A tryptophan on a helix, with acidic and aliphatic residues around it, marks this site on the ferrous iron transporter FeoA-like domain-containing protein from Sutterellaceae. The binder is an antibody Fv. Every structure and every effect on binding described here is computed, not measured.

Target sequence: MSETFTLDKAAIGNELEVVGVHAEGAPEDWEIWLEEIGFTAGEPCVVLQKAALGGDPIAVRIGVSTFALRLVEARCIEVRRRD

Starting Fv: VH: EVQLQESGPSLVKPSQTLSLTCSVTGDSVSSGHWSWIRKFPGNKLEYMGYIRKNGRTYYHPSLKSRISITRDTSKNQYYLQLNSVTTEDTATYYCARGTLEYWGQGTSVTVSS VL: DIVLTQSPATLSVTPGDSVSLSCRASQSVSFALHWYQQKSHESPRLLIKYASQSASGIPSRFSGSGSGTDFTLSINSVETEDFGMYFCQQIYQSPYTFGGGTKLEIK

Folding the sequences together gives this model.
């Protein structure tokens, strides 16, 4: 099994799969809307770009949509490499 | 297509309990999350709370002591109960699904003696 | 609680005008902001979700922009059916809150 990590640590361009969303240390509401926008187990995602200063926010493709997530939000999303 | 329809009394006396039903078709109340919203005279909207697919509820802090949201998955309905109403609870009440793409028609409730 | 302040309170326009409605949050809500239209005697209708995404079936003249604390709903070439109330809502964290609304009315 591929090692899991949080989306805030992902390299640009790596093809990833969502494992789950965990809002430990963040508002529970973030689980709700992160899942609603597509971050559900098994969904493919990829980091497309990171902001020049500080790398925050990151542009993430999930399904057919692209979202700008702050690193604190992306930290809630557990992923693995797709291979 | 998802449809929601509110039902319940249009007139409630002060200090009584307001009970409303939302009947859902085209989706299951055991999936997603399901909300109650009300609109006061003067066009002010208030998000009252929701029930999630796992049965967990959220209530607006100002209502926490007197609100209850429950569901019956066998009837595909969910409910609002608001205790100890006052005339300030006079509003149009809406049920709505998830990201609020689907709303009921609304039911007008007047609290008056 | 996160307060959403909508401005202006009222916009008077002629059909064909292009307009922008503002929603300012008292703290960052990231992109977790929705826009609704409500015409007289109707339920609210979701127009824009997550700051900039058009909801299903919404005409392309409606668009949303912004993130963080400053959000804009734009209506390009207002049509007569567009008059009514417009509300923003944040769903970033509980309690979810609505703005006070902007009334779009015919000049």

Numbering runs sequentially along each chain and follows no antibody scheme. At the start, the tryptophan, target W33, lies against light-chain F31, I91 and Y92. Light-chain S94 and Y96 hydrogen-bond to target D29, while heavy-chain R52 and R56 form salt bridges with target E28. Each variant is made from, and compared with, the baseline: the best design so far.

## Variant 1: light-chain I91T

Light-chain I91, in CDR-L3, rests against target W33 and is changed to threonine. The variant is predicted to bind worse, so the starting design stays. No reliable pose emerges, but a smaller, more polar side chain plausibly makes a poorer neighbour for the indole ring.

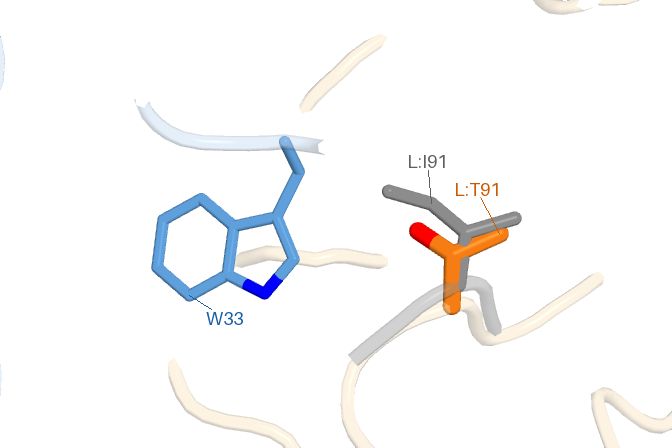
Light-chain I91T is laid onto the earlier design's pose beside target W33, with the old side chain gray, the new one orange and the target blue. The close-ups each come from a single predicted structure, whose polar contacts are dashed; a bond that most other predictions lack is treated as absent in the text.

## Variant 2: light-chain S30N and I91P

Light-chain S30, in CDR-L1, grazes target A68 and E73, and light-chain I91 contacts target W33. With S30N and I91P together, the modelled interface improves, and both enter the baseline. N30 hydrogen-bonds to target E73, P91 only brushes target W33, and light-chain Q93 now meets target P27. The longer amide probably reaches the carboxylate more easily than serine, though neither mutation can be credited alone.

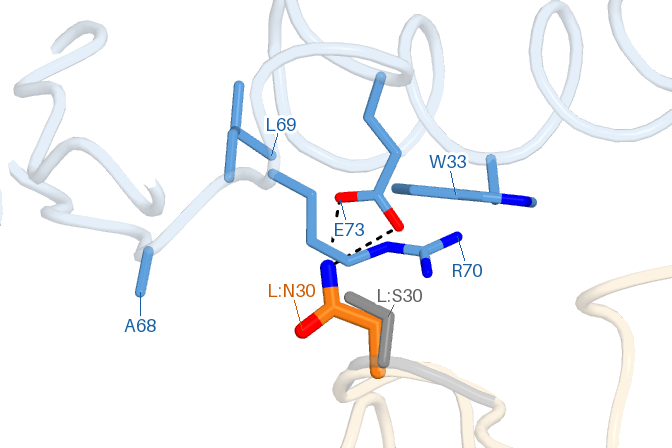
Light-chain S30N is shown with target W33, A68, L69, R70 and E73.

## Variant 3: light-chain Y92R

Y92R replaces a CDR-L3 tyrosine that lies against target W30 and W33, makes backbone hydrogen bonds to both, and also hydrogen-bonds to target R70 and E73. The calculation strongly disfavors it. The variant cannot be placed with confidence; presumably a flexible, charged side chain substitutes poorly for a ring beside the tryptophans.

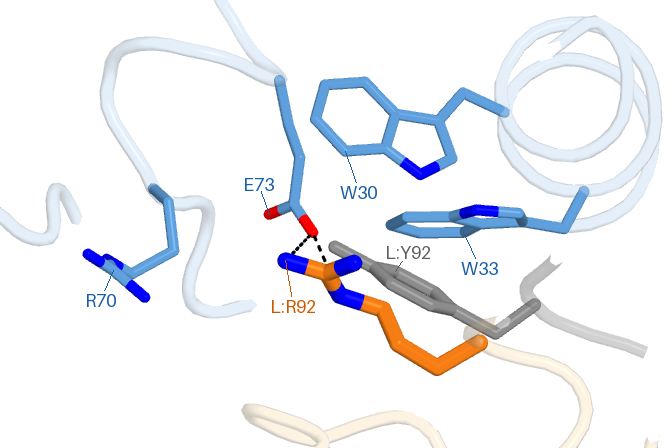
Light-chain Y92R is shown with target W30, W33, R70 and E73.

## Variant 4: light-chain F31L

Light-chain F31, in CDR-L1, covers a hydrophobic patch of target W33, I37, F67 and L69. F31L is predicted to weaken binding and is not kept. Leucine holds only target F67. Light-chain N30 and A32 now meet target W33, but light-chain Y92 loses its backbone hydrogen bond there. Leucine seems to lack the breadth to span the patch.

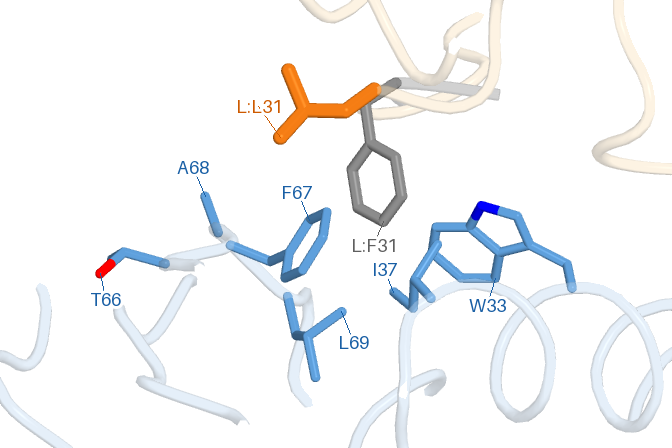
Light-chain F31L appears with target W33, I37, T66, F67, A68 and L69.

## Variant 5: heavy-chain H33V

Heavy-chain H33, in CDR-H1, leans on target I32 and becomes valine. Predicted binding is essentially unchanged, and the baseline keeps histidine. Valine only skims target I32 and E36, and light-chain Q93 leaves target P27. The lost contacts may contribute little.

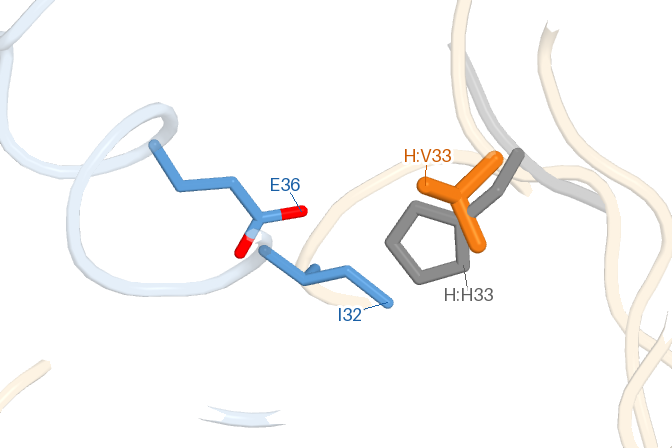
Heavy-chain H33V is shown with target I32 and E36.

## Variant 6: light-chain N30H and Y50F

N30H replaces the amide bonded to target E73, while Y50F removes the hydroxyl from a CDR-L2 tyrosine lying against target W33 and I37. The pair is predicted to bind far worse and is dropped. With no dependable pose, contacts cannot explain the result or show which mutation is responsible.

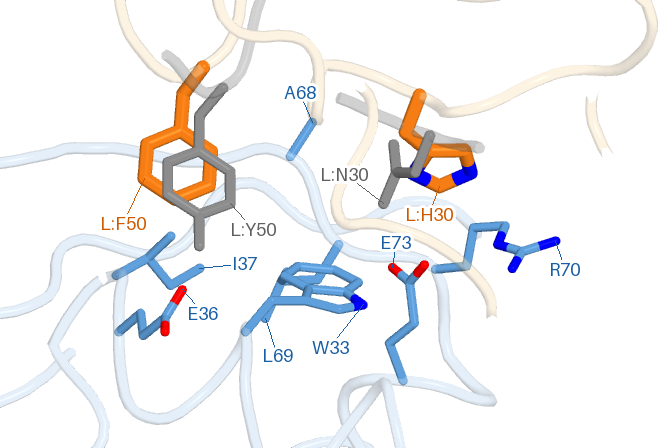
Light-chain N30H and Y50F appear with target W33, E36, I37, A68, L69, R70 and E73.

## Variant 7: light-chain N30V and P91K

N30V changes the hydrogen-bond partner of target E73, and P91K changes the proline that brushes target W33. The modelled interface deteriorates sharply, and neither is kept. V30 only grazes target A68, R70 and E73, as K91 does target W33 and E36. Valine's side chain cannot donate a hydrogen bond, and lysine gains no salt bridge to offset its charge; either could contribute.

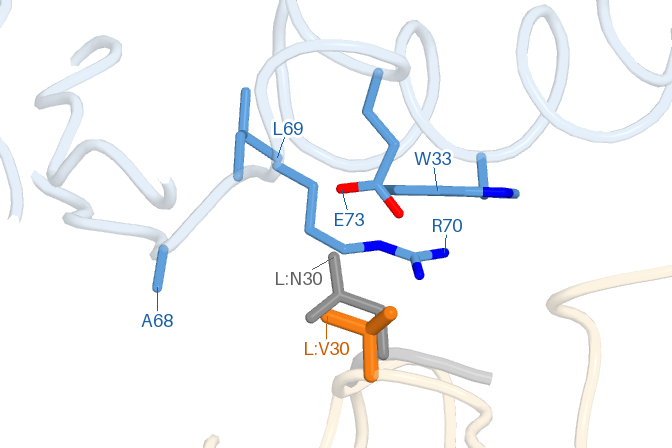
Light-chain N30V is shown with target W33, A68, L69, R70 and E73.

## Variant 8: light-chain F31M

F31M puts a flexible thioether in place of the ring covering target W33, I37, F67 and L69. It is disfavored by the calculation. Like leucine, methionine retains only target F67. Light-chain N30 gains packing with target W33 and light-chain Y92 with target E73, while light-chain Q93 loses target P27. Hydrophobicity alone appears insufficient without the ring's shape.

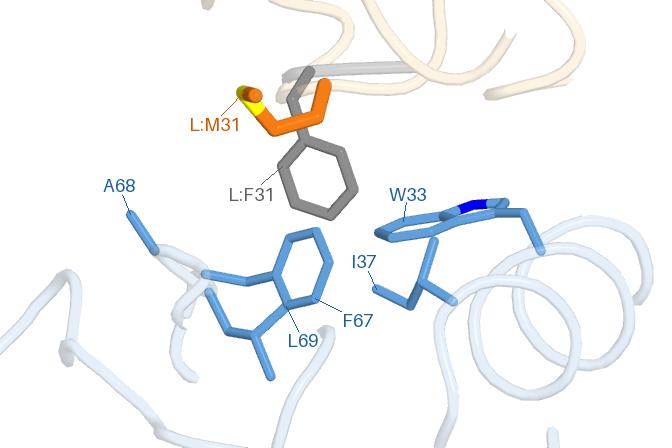
Light-chain F31M appears with target W33, I37, F67, A68 and L69.

## Variant 9: light-chain Y92S

Y92S substitutes a small hydroxyl-bearing residue for the tyrosine that engages target W30, W33, R70 and E73. It is predicted to weaken binding greatly, and tyrosine stays. The pose is uncertain, but serine is probably too short to cover the tryptophans or put its hydroxyl where tyrosine does.

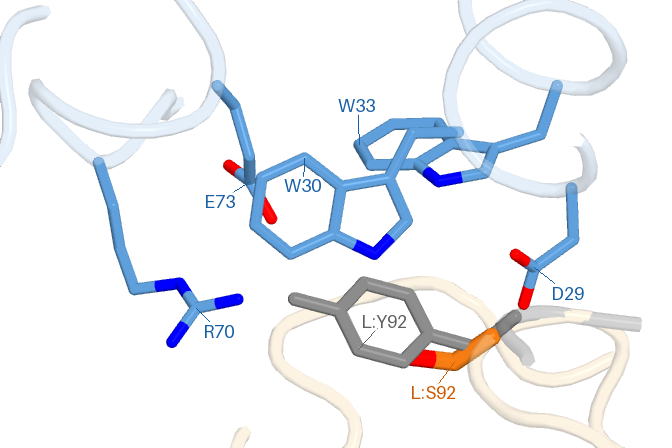
Light-chain Y92S is shown with target D29, W30, W33, R70 and E73.

## Variant 10: heavy-chain G98Y and light-chain Y92R

Heavy-chain G98Y adds a ring at a CDR-H3 position that hardly reaches target E36, and light-chain Y92R replaces the partner of target W30, W33, R70 and E73. The combination is strongly disfavored by the calculation and yields no trustworthy pose. Y92R alone carries a large predicted penalty, so little can be inferred about G98Y.

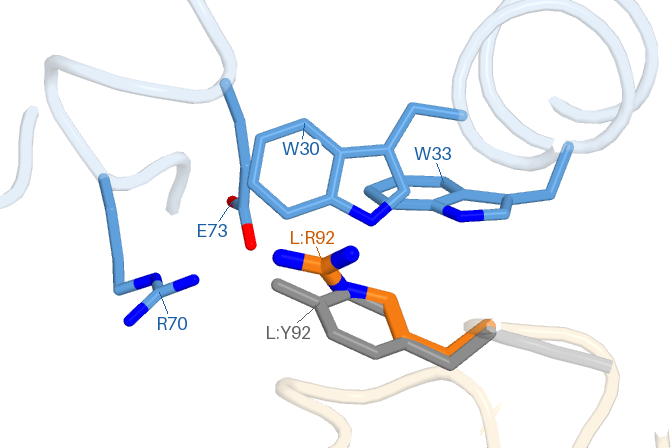
Light-chain Y92R is laid onto the earlier design's pose, with target W30, W33, R70 and E73.

## Variant 11: light-chain Y92F

Y92F removes only the hydroxyl from the tyrosine that contacts target W30 and W33 and hydrogen-bonds to target R70 and E73. The variant is predicted to bind worse and is set aside. Phenylalanine keeps the packing and backbone hydrogen bond with target W33 but loses the other partners, and light-chain Q93 leaves target P27. The penalty is milder than with arginine or serine, suggesting that ring and hydroxyl each contribute.

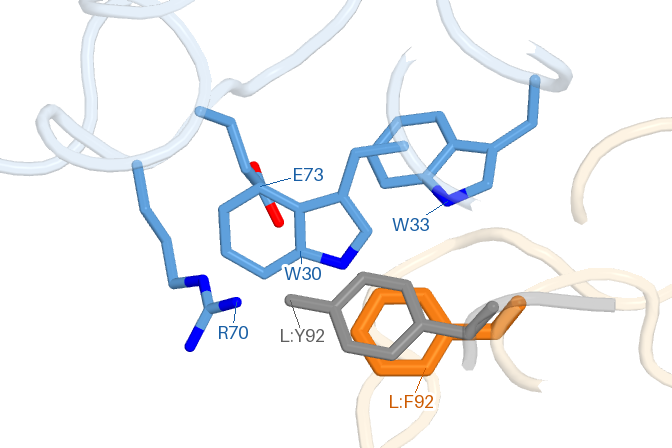
Light-chain Y92F appears with target W30, W33, R70 and E73.

## Variant 12: light-chain A32P

Light-chain A32, in CDR-L1, has no consistent contact with the target. A32P is predicted to strengthen binding and joins the baseline. Proline settles against target W33, and heavy-chain Y50 gains a hydrogen bond to target D29. The proline ring likely adds nonpolar surface beside the indole and may also steady the loop.

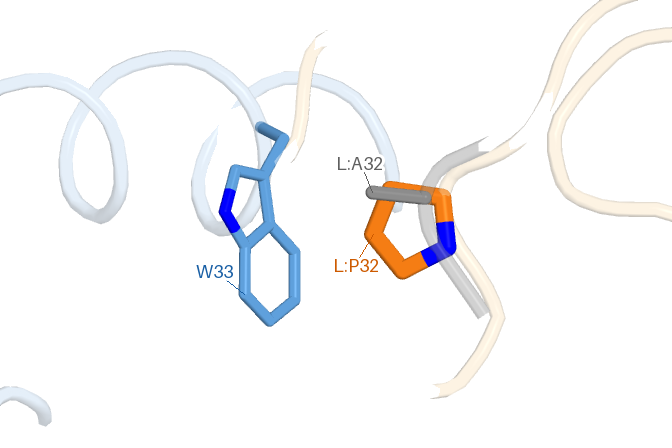
Light-chain A32P is shown with target W33.

## Variant 13: heavy-chain E101L

E101L replaces a CDR-H3 glutamate that makes no lasting target contact. The variant is predicted to bind far better and becomes the baseline. Leucine lies against target E36. Heavy-chain T99 gains packing with target W33 and hydrogen bonds to target E36, including through the backbone. Meanwhile target D29 loses its hydrogen bond with heavy-chain Y50 and its bond and packing with light-chain Y96. Removing a negative charge probably lets the loop approach this acidic helix, with leucine's packing a possible further benefit.

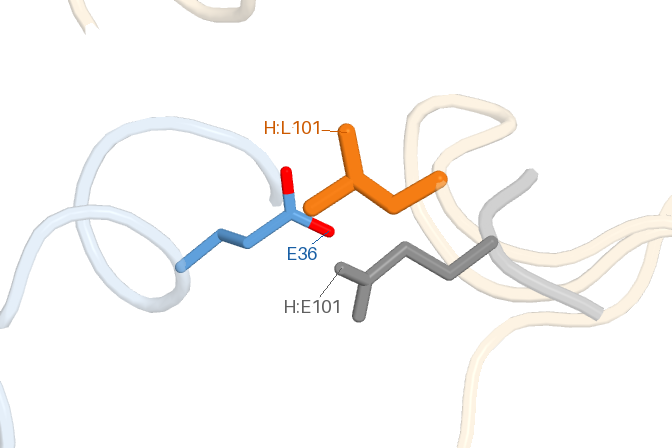
Heavy-chain E101L is shown with target E36.

## Variant 14: light-chain F31I and Y96E

F31I replaces the ring over target W33, I37, F67 and L69, and Y96E replaces a CDR-L3 tyrosine now only skimming target D29 and I32. The modelled interface deteriorates markedly, so the baseline stands. Isoleucine keeps the patch except for target L69, E96 sits near the like charge of target D29, and light-chain Y50 loses its packing with target W33. Repulsion is a plausible cause, but the mutations' effects cannot be separated.

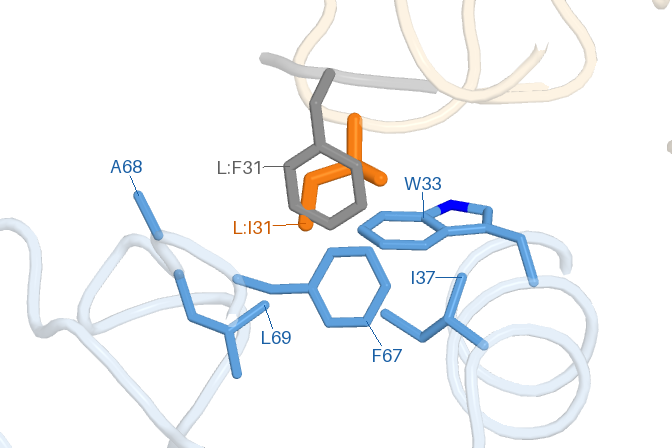
Light-chain F31I appears with target W33, I37, F67, A68 and L69.

## Variant 15: light-chain N30P

In the baseline, light-chain N30 hydrogen-bonds to the backbone of target A68 and both bonds with and rests against target E73. N30P is disfavored by the calculation. Proline contacts target R70 instead, which apparently does not make up for its inability to donate hydrogen bonds.

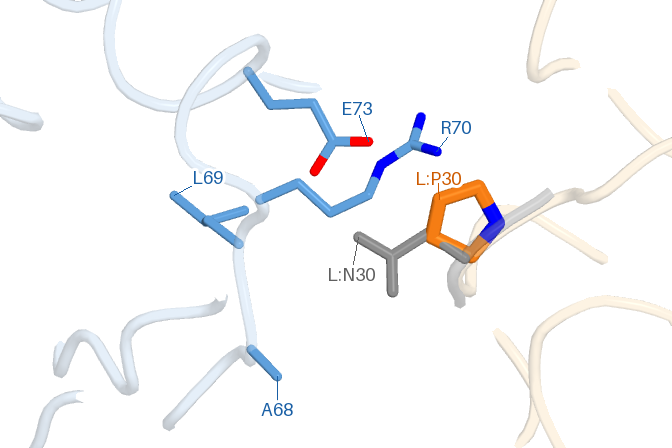
Light-chain N30P is shown with target A68, L69, R70 and E73.

## The resulting design

Variant 13 is the best overall and is predicted to bind far better than the start. It carries light-chain S30N, A32P and I91P, and heavy-chain E101L.

Final Fv: VH: EVQLQESGPSLVKPSQTLSLTCSVTGDSVSSGHWSWIRKFPGNKLEYMGYIRKNGRTYYHPSLKSRISITRDTSKNQYYLQLNSVTTEDTATYYCARGTLLYWGQGTSVTVSS VL: DIVLTQSPATLSVTPGDSVSLSCRASQSVNFPLHWYQQKSHESPRLLIKYASQSASGIPSRFSGSGSGTDFTLSINSVETEDFGMYFCQQPYQSPYTFGGGTKLEIK

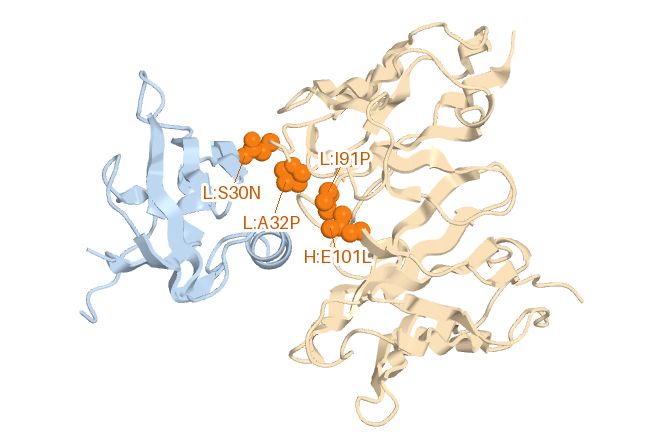
The whole final complex shows the target in pale blue and the binder in pale orange, with side chains that differ from the start as orange spheres.

## What this target wants

The predictions favor surrounding target W33 with rings. Light-chain position 31 prefers phenylalanine, which extends over target I37, F67 and L69. Light-chain position 92 prefers tyrosine, whose ring meets target W30 and W33 while its hydroxyl appears to reach target R70 and E73. Proline at light-chain position 32 adds to this enclosure. At its edge, light-chain position 30 does best with asparagine, hydrogen-bonded to target A68 and E73.

Along the acidic helix, the calculation favors leucine over glutamate at heavy-chain position 101, with heavy-chain T99 hydrogen-bonding to target E36. In the final model, heavy-chain R52, K53 and R56 supply salt bridges across target E28, E31 and E35, and light-chain S94 bonds to target D29, although no variant tests these positions.

The predictions argue against removing the ring at light-chain position 31 or 92, or giving up the hydrogen bonds of light-chain N30 and Y92. Less firmly, they disfavor polar or charged side chains at light-chain position 91, and carboxylates placed near target D29 or E36.